Side-chain changes in a minibinder against an LEA-2 domain protein

The target is the late embryogenesis abundant protein LEA-2 subgroup domain-containing protein.

Target sequence: MTSTLRTTVFRVSLLAATALLAACGPEKKSVYPPAVTLQQVAAKPGGTWHVTLRLRNNSYGGMSFDRFQGTLRVGNLGGVLLDAKIDQDIPSFAADVTVIDILPTAEMSKALAELAAKGSSGSLPYAIDGSISATPEKEDKSRTFDVHGKNWLSPVPGIPDTYRSP

Starting binder sequence: DFEFARRYARMIGAKLERKHRRGATPDELYAVLGKSLRRFPRQQEVNGVPGVREQLTDFLTALYAFAARISGPEEAERRLQAIRDAALQ

All structures and changes in binding described here are computed predictions, not laboratory measurements.

Problem: Asn47, on the binder's helix 2, rests against target Ala94 and Ala95 and hydrogen-bonds to the Ala95 backbone. What does Asn47→Phe do?

Solution: It is predicted to impair binding severely. Phe47 touches target Ala95 and Asp96, but the backbone bond disappears and the binder shifts. A phenyl ring cannot replace an amide's hydrogen bond, which probably explains the drop.

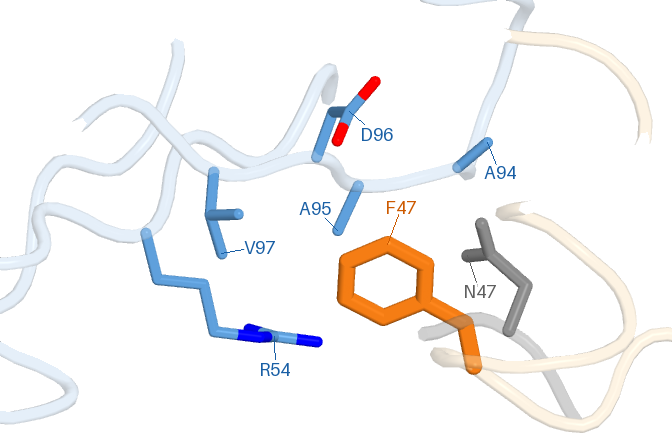
Asn47→Phe beside target Ala94, Ala95 and Asp96, with the old side chain gray, the new one orange and target residues blue. The close-ups each come from a single predicted structure, whose polar contacts are dashed; the text counts only contacts that most of the models share.

Problem: On binder helix 1, Arg10 forms a salt bridge with target Glu137, while Met11 lies across target Gly62, Asp89, Ile90 and Pro91. How do Arg10→Met and Met11→His fare together?

Solution: The mutant scores below the start. In a shifted pose, Met10 meets target Leu21, and His11 hydrogen-bonds to target Ser64 and Asp89 but leaves Ile90 and Pro91. Either the lost salt bridge or the lost nonpolar contact could be responsible.

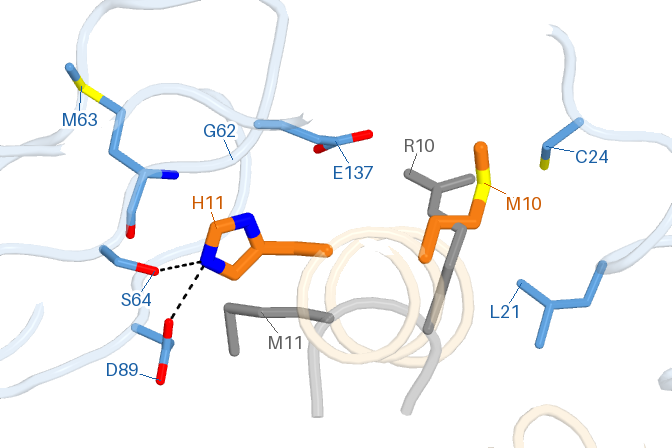
Arg10→Met and Met11→His with target Leu21, Ser64, Asp89 and Glu137.

Problem: Binder Arg21, on helix 1, pairs with target Asp140, and binder Asn47 holds the target's Ala95 backbone. What follows from Arg21→Lys with Asn47→Ile?

Solution: The modelled interface deteriorates sharply. Neither new residue keeps a stable contact. Isoleucine, like phenylalanine, lacks a hydrogen-bonding side chain, though the lost Asp140 pairing may also contribute.

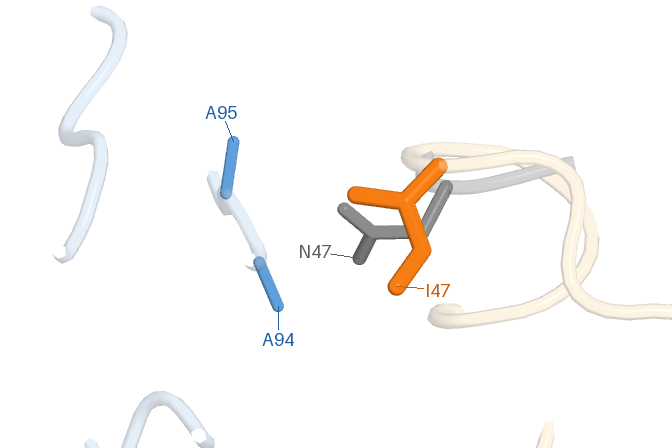
Asn47→Ile beside target Ala94 and Ala95.

Problem: Binder Arg6, on helix 1, has no lasting target contact, whereas Lys35, on helix 2, bridges to target Asp87. Do Arg6→Tyr and Lys35→Asn matter?

Solution: The ranking hardly moves, so the start is retained. Neither replacement engages the target, suggesting that this salt bridge is dispensable.

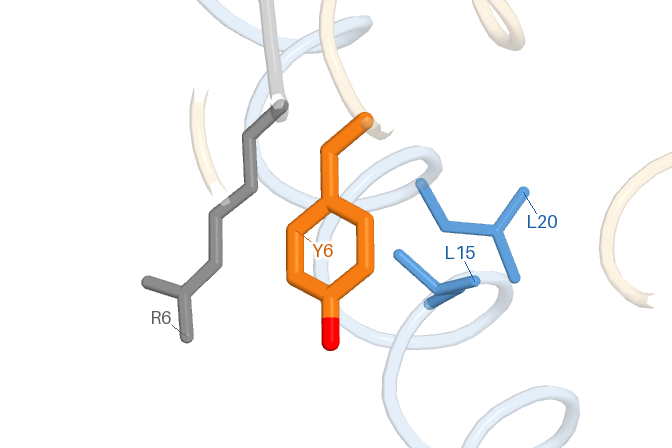
Arg6→Tyr with target Leu15 and Leu20.

Problem: Pro73 and Glu74, on binder helix 4, make no consistent contact with the target. What comes of Pro73→Trp and Glu74→Trp?

Solution: The mutant scores about level with the start and is set aside. Trp73 only grazes target Val9, and Trp74 finds no partner. Large rings seem to add little this far from the interface.

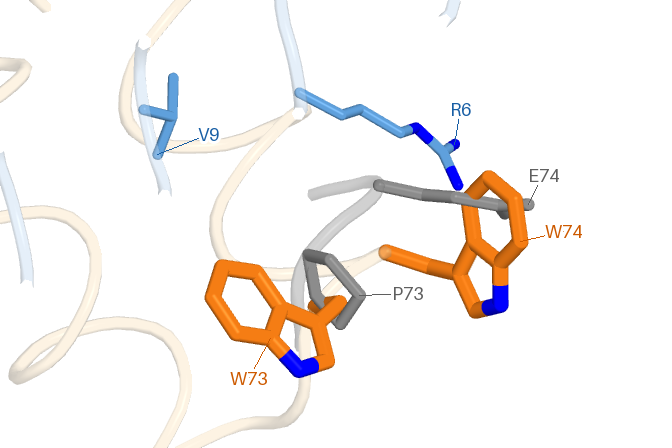
Pro73→Trp and Glu74→Trp with target Arg6 and Val9.

Problem: Tyr8, on binder helix 1, leans on target Pro91. How does Tyr8→His compare?

Solution: Predicted binding is essentially unchanged, and tyrosine stays. Although the binder shifts, His8 still meets target Pro91, so either flat ring appears able to cover the proline.

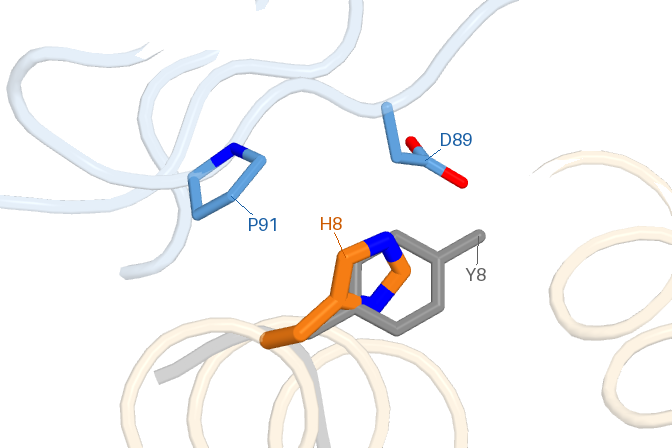
Tyr8→His beside target Asp89 and Pro91.

Problem: Binder Arg22, on helix 1, hydrogen-bonds to the target's Asp140 backbone, and binder Gln43, on helix 2, to target Asp96 and the Asp89 backbone. What happens with Arg22→Gln and Gln43→Arg?

Solution: This pair ranks far lower. Arg43 keeps the backbone bond and forms a salt bridge with target Asp96, but Gln22 only brushes target Asp140 and the pose moves. Either mutation could be at fault, and a new charge pair evidently guarantees nothing.

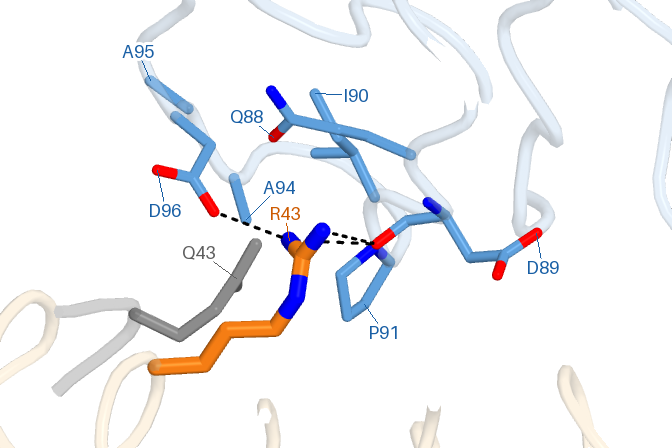
Gln43→Arg with target Asp89, Pro91 and Asp96.

Problem: On binder helix 1, Phe4 covers target Pro91, while Arg18 lies against target Thr135 and Asp140 and bonds to the Glu139 backbone. What is the effect of Phe4→Asp with Arg18→Asn?

Solution: A large loss of binding is predicted. Both positions disengage, and binder Arg21 and Arg22 lose their bonds to target Asp140 as the pose shifts. Aspartate is probably a poor partner for proline and asparagine too short, but their effects cannot be separated.

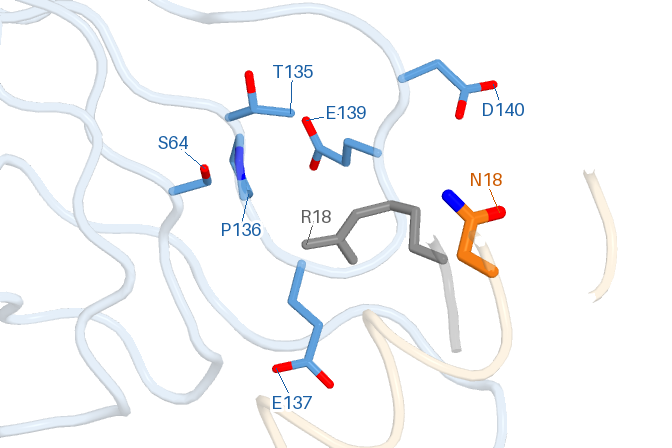
Arg18→Asn with target Thr135, Glu139 and Asp140.

Problem: Binder Gln43 hydrogen-bonds to target Asp89 and Asp96. How does Gln43→Leu fare?

Solution: The modelled interface improves, making this the best design so far. Leu43 gives up both hydrogen bonds and settles against target Pro91 and Asp96, while binder Phe4 gains contact with target Ala94. Covering the nonpolar proline is apparently worth more than polar bonds that water can also supply.

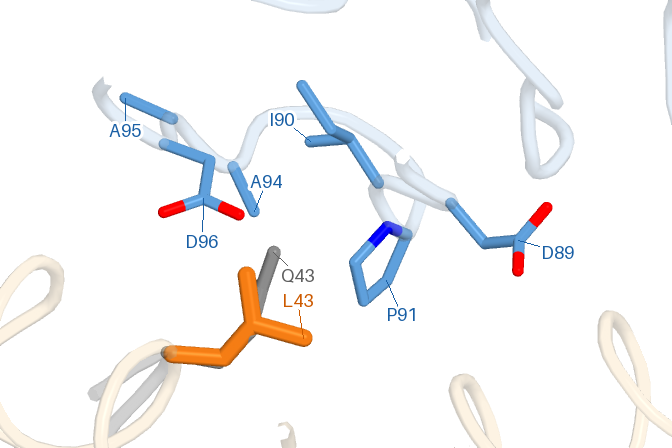
Gln43→Leu with target Asp89, Pro91 and Asp96.

Problem: With Leu43 carried forward, binder Met11 still spans target Gly62 and Asp89 through Pro91. What does Met11→Glu do?

Solution: It is predicted to impair binding. Glu11 gains hydrogen bonds to target Ser92 but sits near target Glu137, which loses its salt bridge to binder Arg10. Repulsion between the two acids is a likely cause.

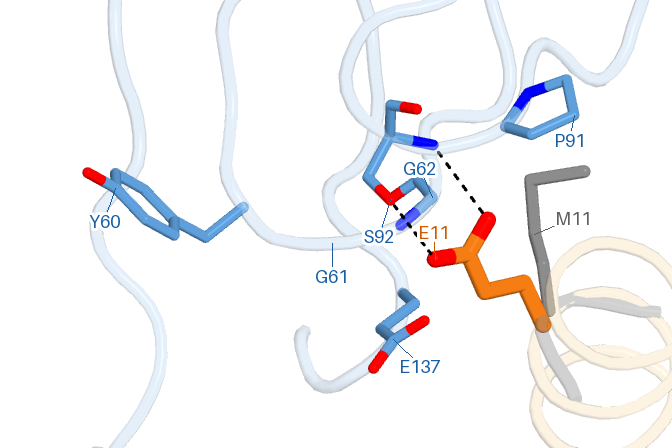
Met11→Glu with target Ser92 and Glu137, the old binder superimposed on the new pose.

Problem: Binder Met11 occupies that same patch, and Arg39, on binder helix 2, bonds to the target's Asp87 backbone. Where do Met11→Trp and Arg39→Asn rank?

Solution: They rank far below the best design so far. Trp11 additionally reaches target Met63 and Glu137, but the binder moves and Asn39 has no stable partner. The bulky ring may displace helix 1, and the lost backbone bond may also count.

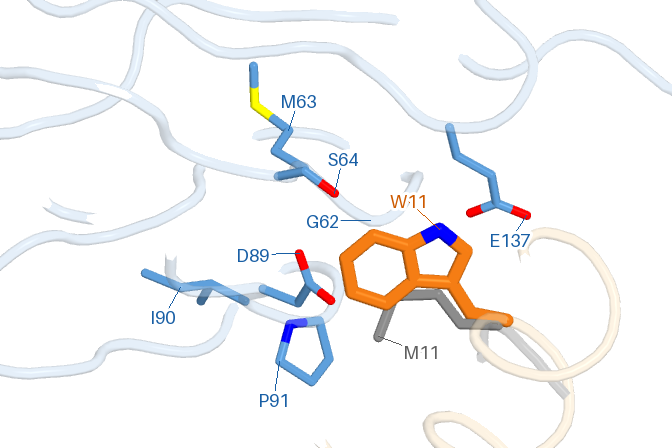
Met11→Trp with target Met63, Pro91 and Glu137, the old binder superimposed on the new pose.

Problem: Binder Asn47 still touches target Ala94 and bonds to the Ala95 backbone. What about Asn47→Met?

Solution: The mutant scores far lower. It cannot be placed reliably on the target, so its contacts are unknown. Three different nonpolar replacements have now fared badly, consistent with a need for the amide's hydrogen bond.

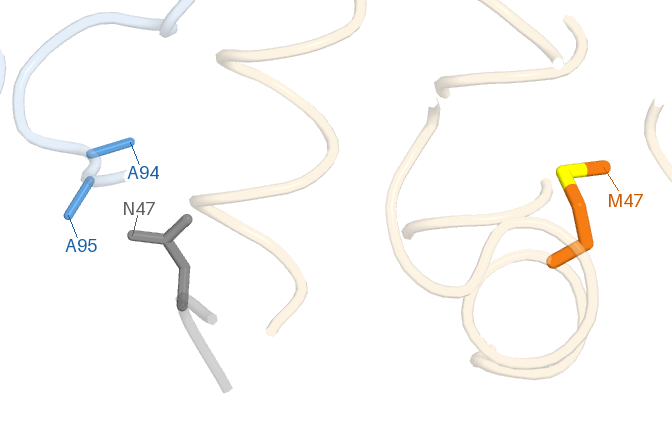
Asn47→Met with target Ala94 and Ala95, the mutant superimposed on the earlier pose.

Problem: Binder Arg39 bonds to the target's Asp87 backbone, while Asp58, on binder helix 3, has no regular contact. What do Arg39→Lys and Asp58→Val bring?

Solution: Together they are predicted to improve binding, and both are carried forward. Lys39 keeps the backbone bond and adds a salt bridge to target Asp87, which binder Lys15 now also reaches. Better charge pairing is a plausible reason, although an indirect effect of Val58, which stays off the target, cannot be excluded.

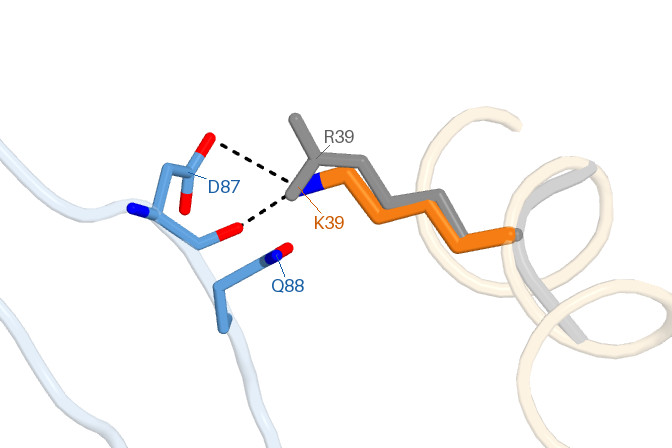
Arg39→Lys with target Asp87 and Gln88, the old binder superimposed on the new pose.

Problem: Glu3, early in binder helix 1, has no persistent target partner. Does Glu3→Asp change anything?

Solution: Predicted binding holds about steady, and the mutation is not kept. Asp3 preserves the charge and likewise stays out of the interface.

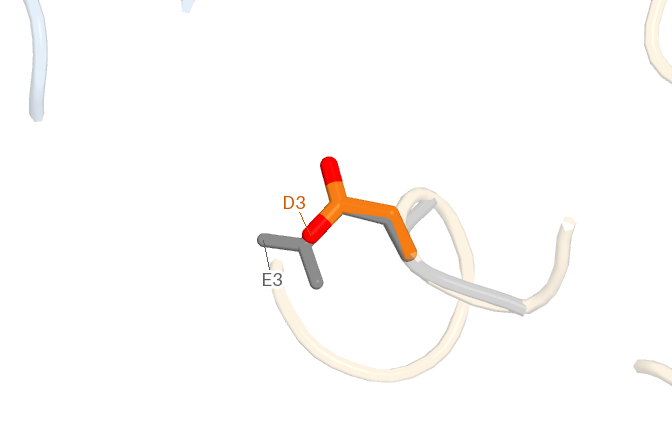
Glu3→Asp with no target residue close enough to draw, the old binder superimposed on the new pose.

Problem: Binder Leu43 sits against target Pro91 and Asp96. What results from Leu43→His?

Solution: The modelled interface deteriorates greatly. His43 leaves target Pro91 and only skims Asp96, and binder Lys15 loses its bridge to target Asp87. The rigid, polar ring probably cannot reproduce leucine's nonpolar fit.

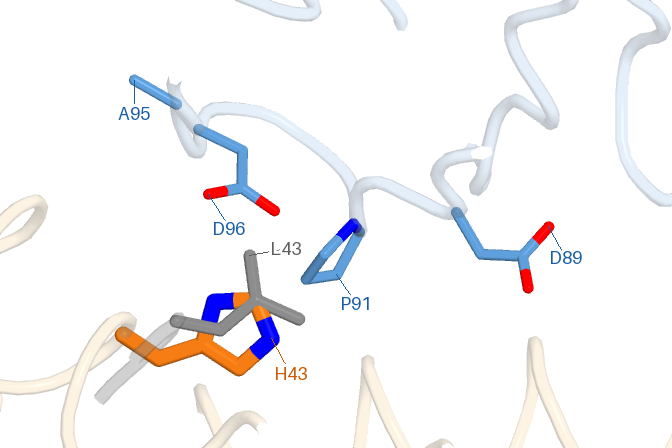
Leu43→His with target Pro91 and Asp96.

Problem: Binder Met11 now touches target Met63 as well as its earlier partners, and Lys15, one helical turn along, bridges target Asp87 and Asp89. How do Met11→Ser and Lys15→Leu perform?

Solution: They score well below the best design so far, a large drop. Ser11 touches only target Pro91, and Leu15 meets target Asp89 without a charge to pair with it. Lost packing and lost salt bridges may both contribute.

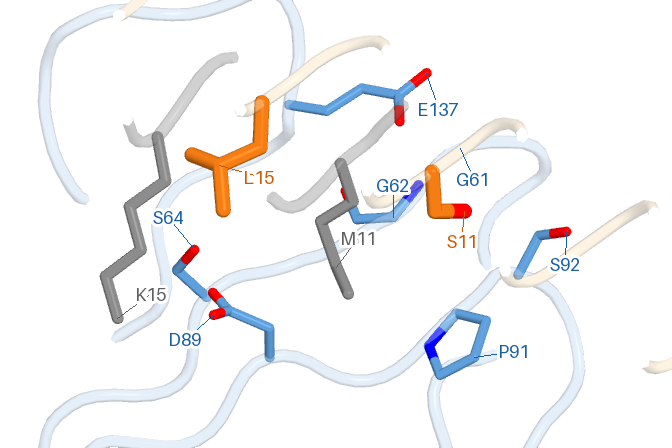
Met11→Ser and Lys15→Leu with target Gly62, Asp89 and Pro91.

Problem: Binder Met11 contacts target Gly62, Met63, Asp89, Ile90 and Pro91. What happens with Met11→Val?

Solution: The mutant ranks higher and becomes the best design so far. Val11 keeps only target Gly62, Met63 and Asp89. Binder Arg18 trades a bond to the target's Glu137 backbone for one to Ser64, and gains contact with Thr135. A compact nonpolar side chain may let helix 1 seat better despite touching less.

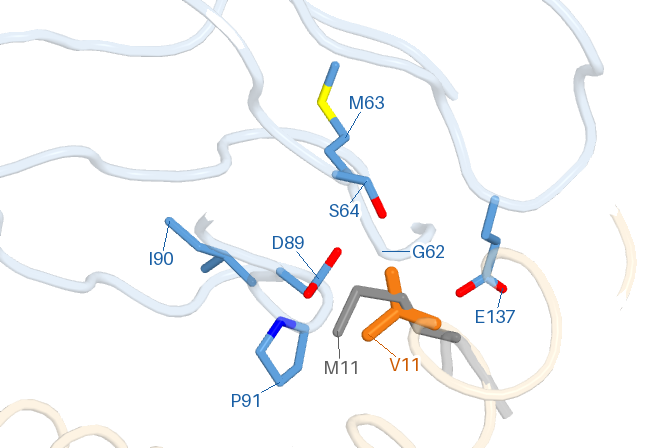
Met11→Val with target Gly62, Met63, Ser64 and Asp89.

Problem: Binder Lys15 pairs with target Asp87 and Asp89, and Arg42, on binder helix 2, with target Asp96. What do Lys15→Gln and Arg42→Glu do?

Solution: They are predicted to impair binding heavily. Gln15 makes just a hydrogen bond to target Asp89, Glu42 disengages, and binder Lys39 lets go of target Asp87. Both mutations remove positive charge facing an acidic surface, which likely accounts for the combined loss.

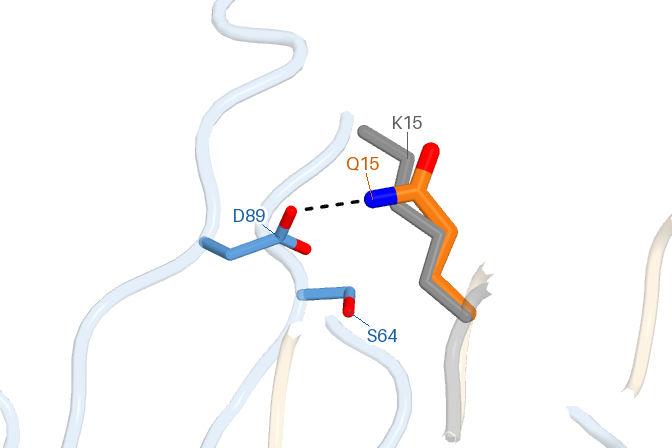
Lys15→Gln with target Ser64 and Asp89, the old binder superimposed on the new pose.

The best design overall carries Met11→Val, Arg39→Lys, Gln43→Leu and Asp58→Val. It ranks far above the start, and its interface is predicted with confidence.

Final binder sequence: DFEFARRYARVIGAKLERKHRRGATPDELYAVLGKSLRKFPRLQEVNGVPGVREQLTVFLTALYAFAARISGPEEAERRLQAIRDAALQ

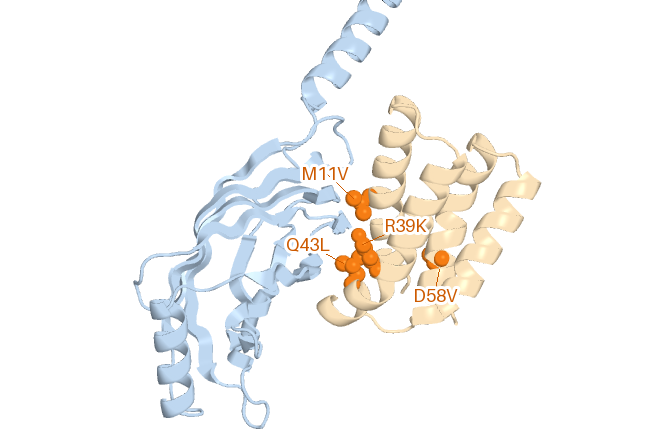
The final complex, with the target pale blue, the binder pale orange and side chains that differ from the start as orange spheres.

The predictions favor a binder whose first two helices present positive charge to the target's acids: Lys15 and Lys39 toward target Asp87 and Asp89, Arg42 toward target Asp96, and Arg18, Arg21 and Arg22 toward the target loop around Asp140. These positions changed only in double mutants, so their individual weights are uncertain.

Among those charges, the models prefer modest nonpolar side chains, with binder Val11 against target Gly62 and Met63, and binder Leu43 joining the rings at positions 4 and 8 around target Pro91. Binder position 47 does best as asparagine, bonded to the target's Ala95 backbone. The predictions argue against nonpolar residues at 47, histidine at 43 and an acid at 11, and less directly against polar or very bulky residues at 11 and stripping positive charge from the interface. The changes tried at binder positions 3, 6, 35, 73 and 74 make little predicted difference.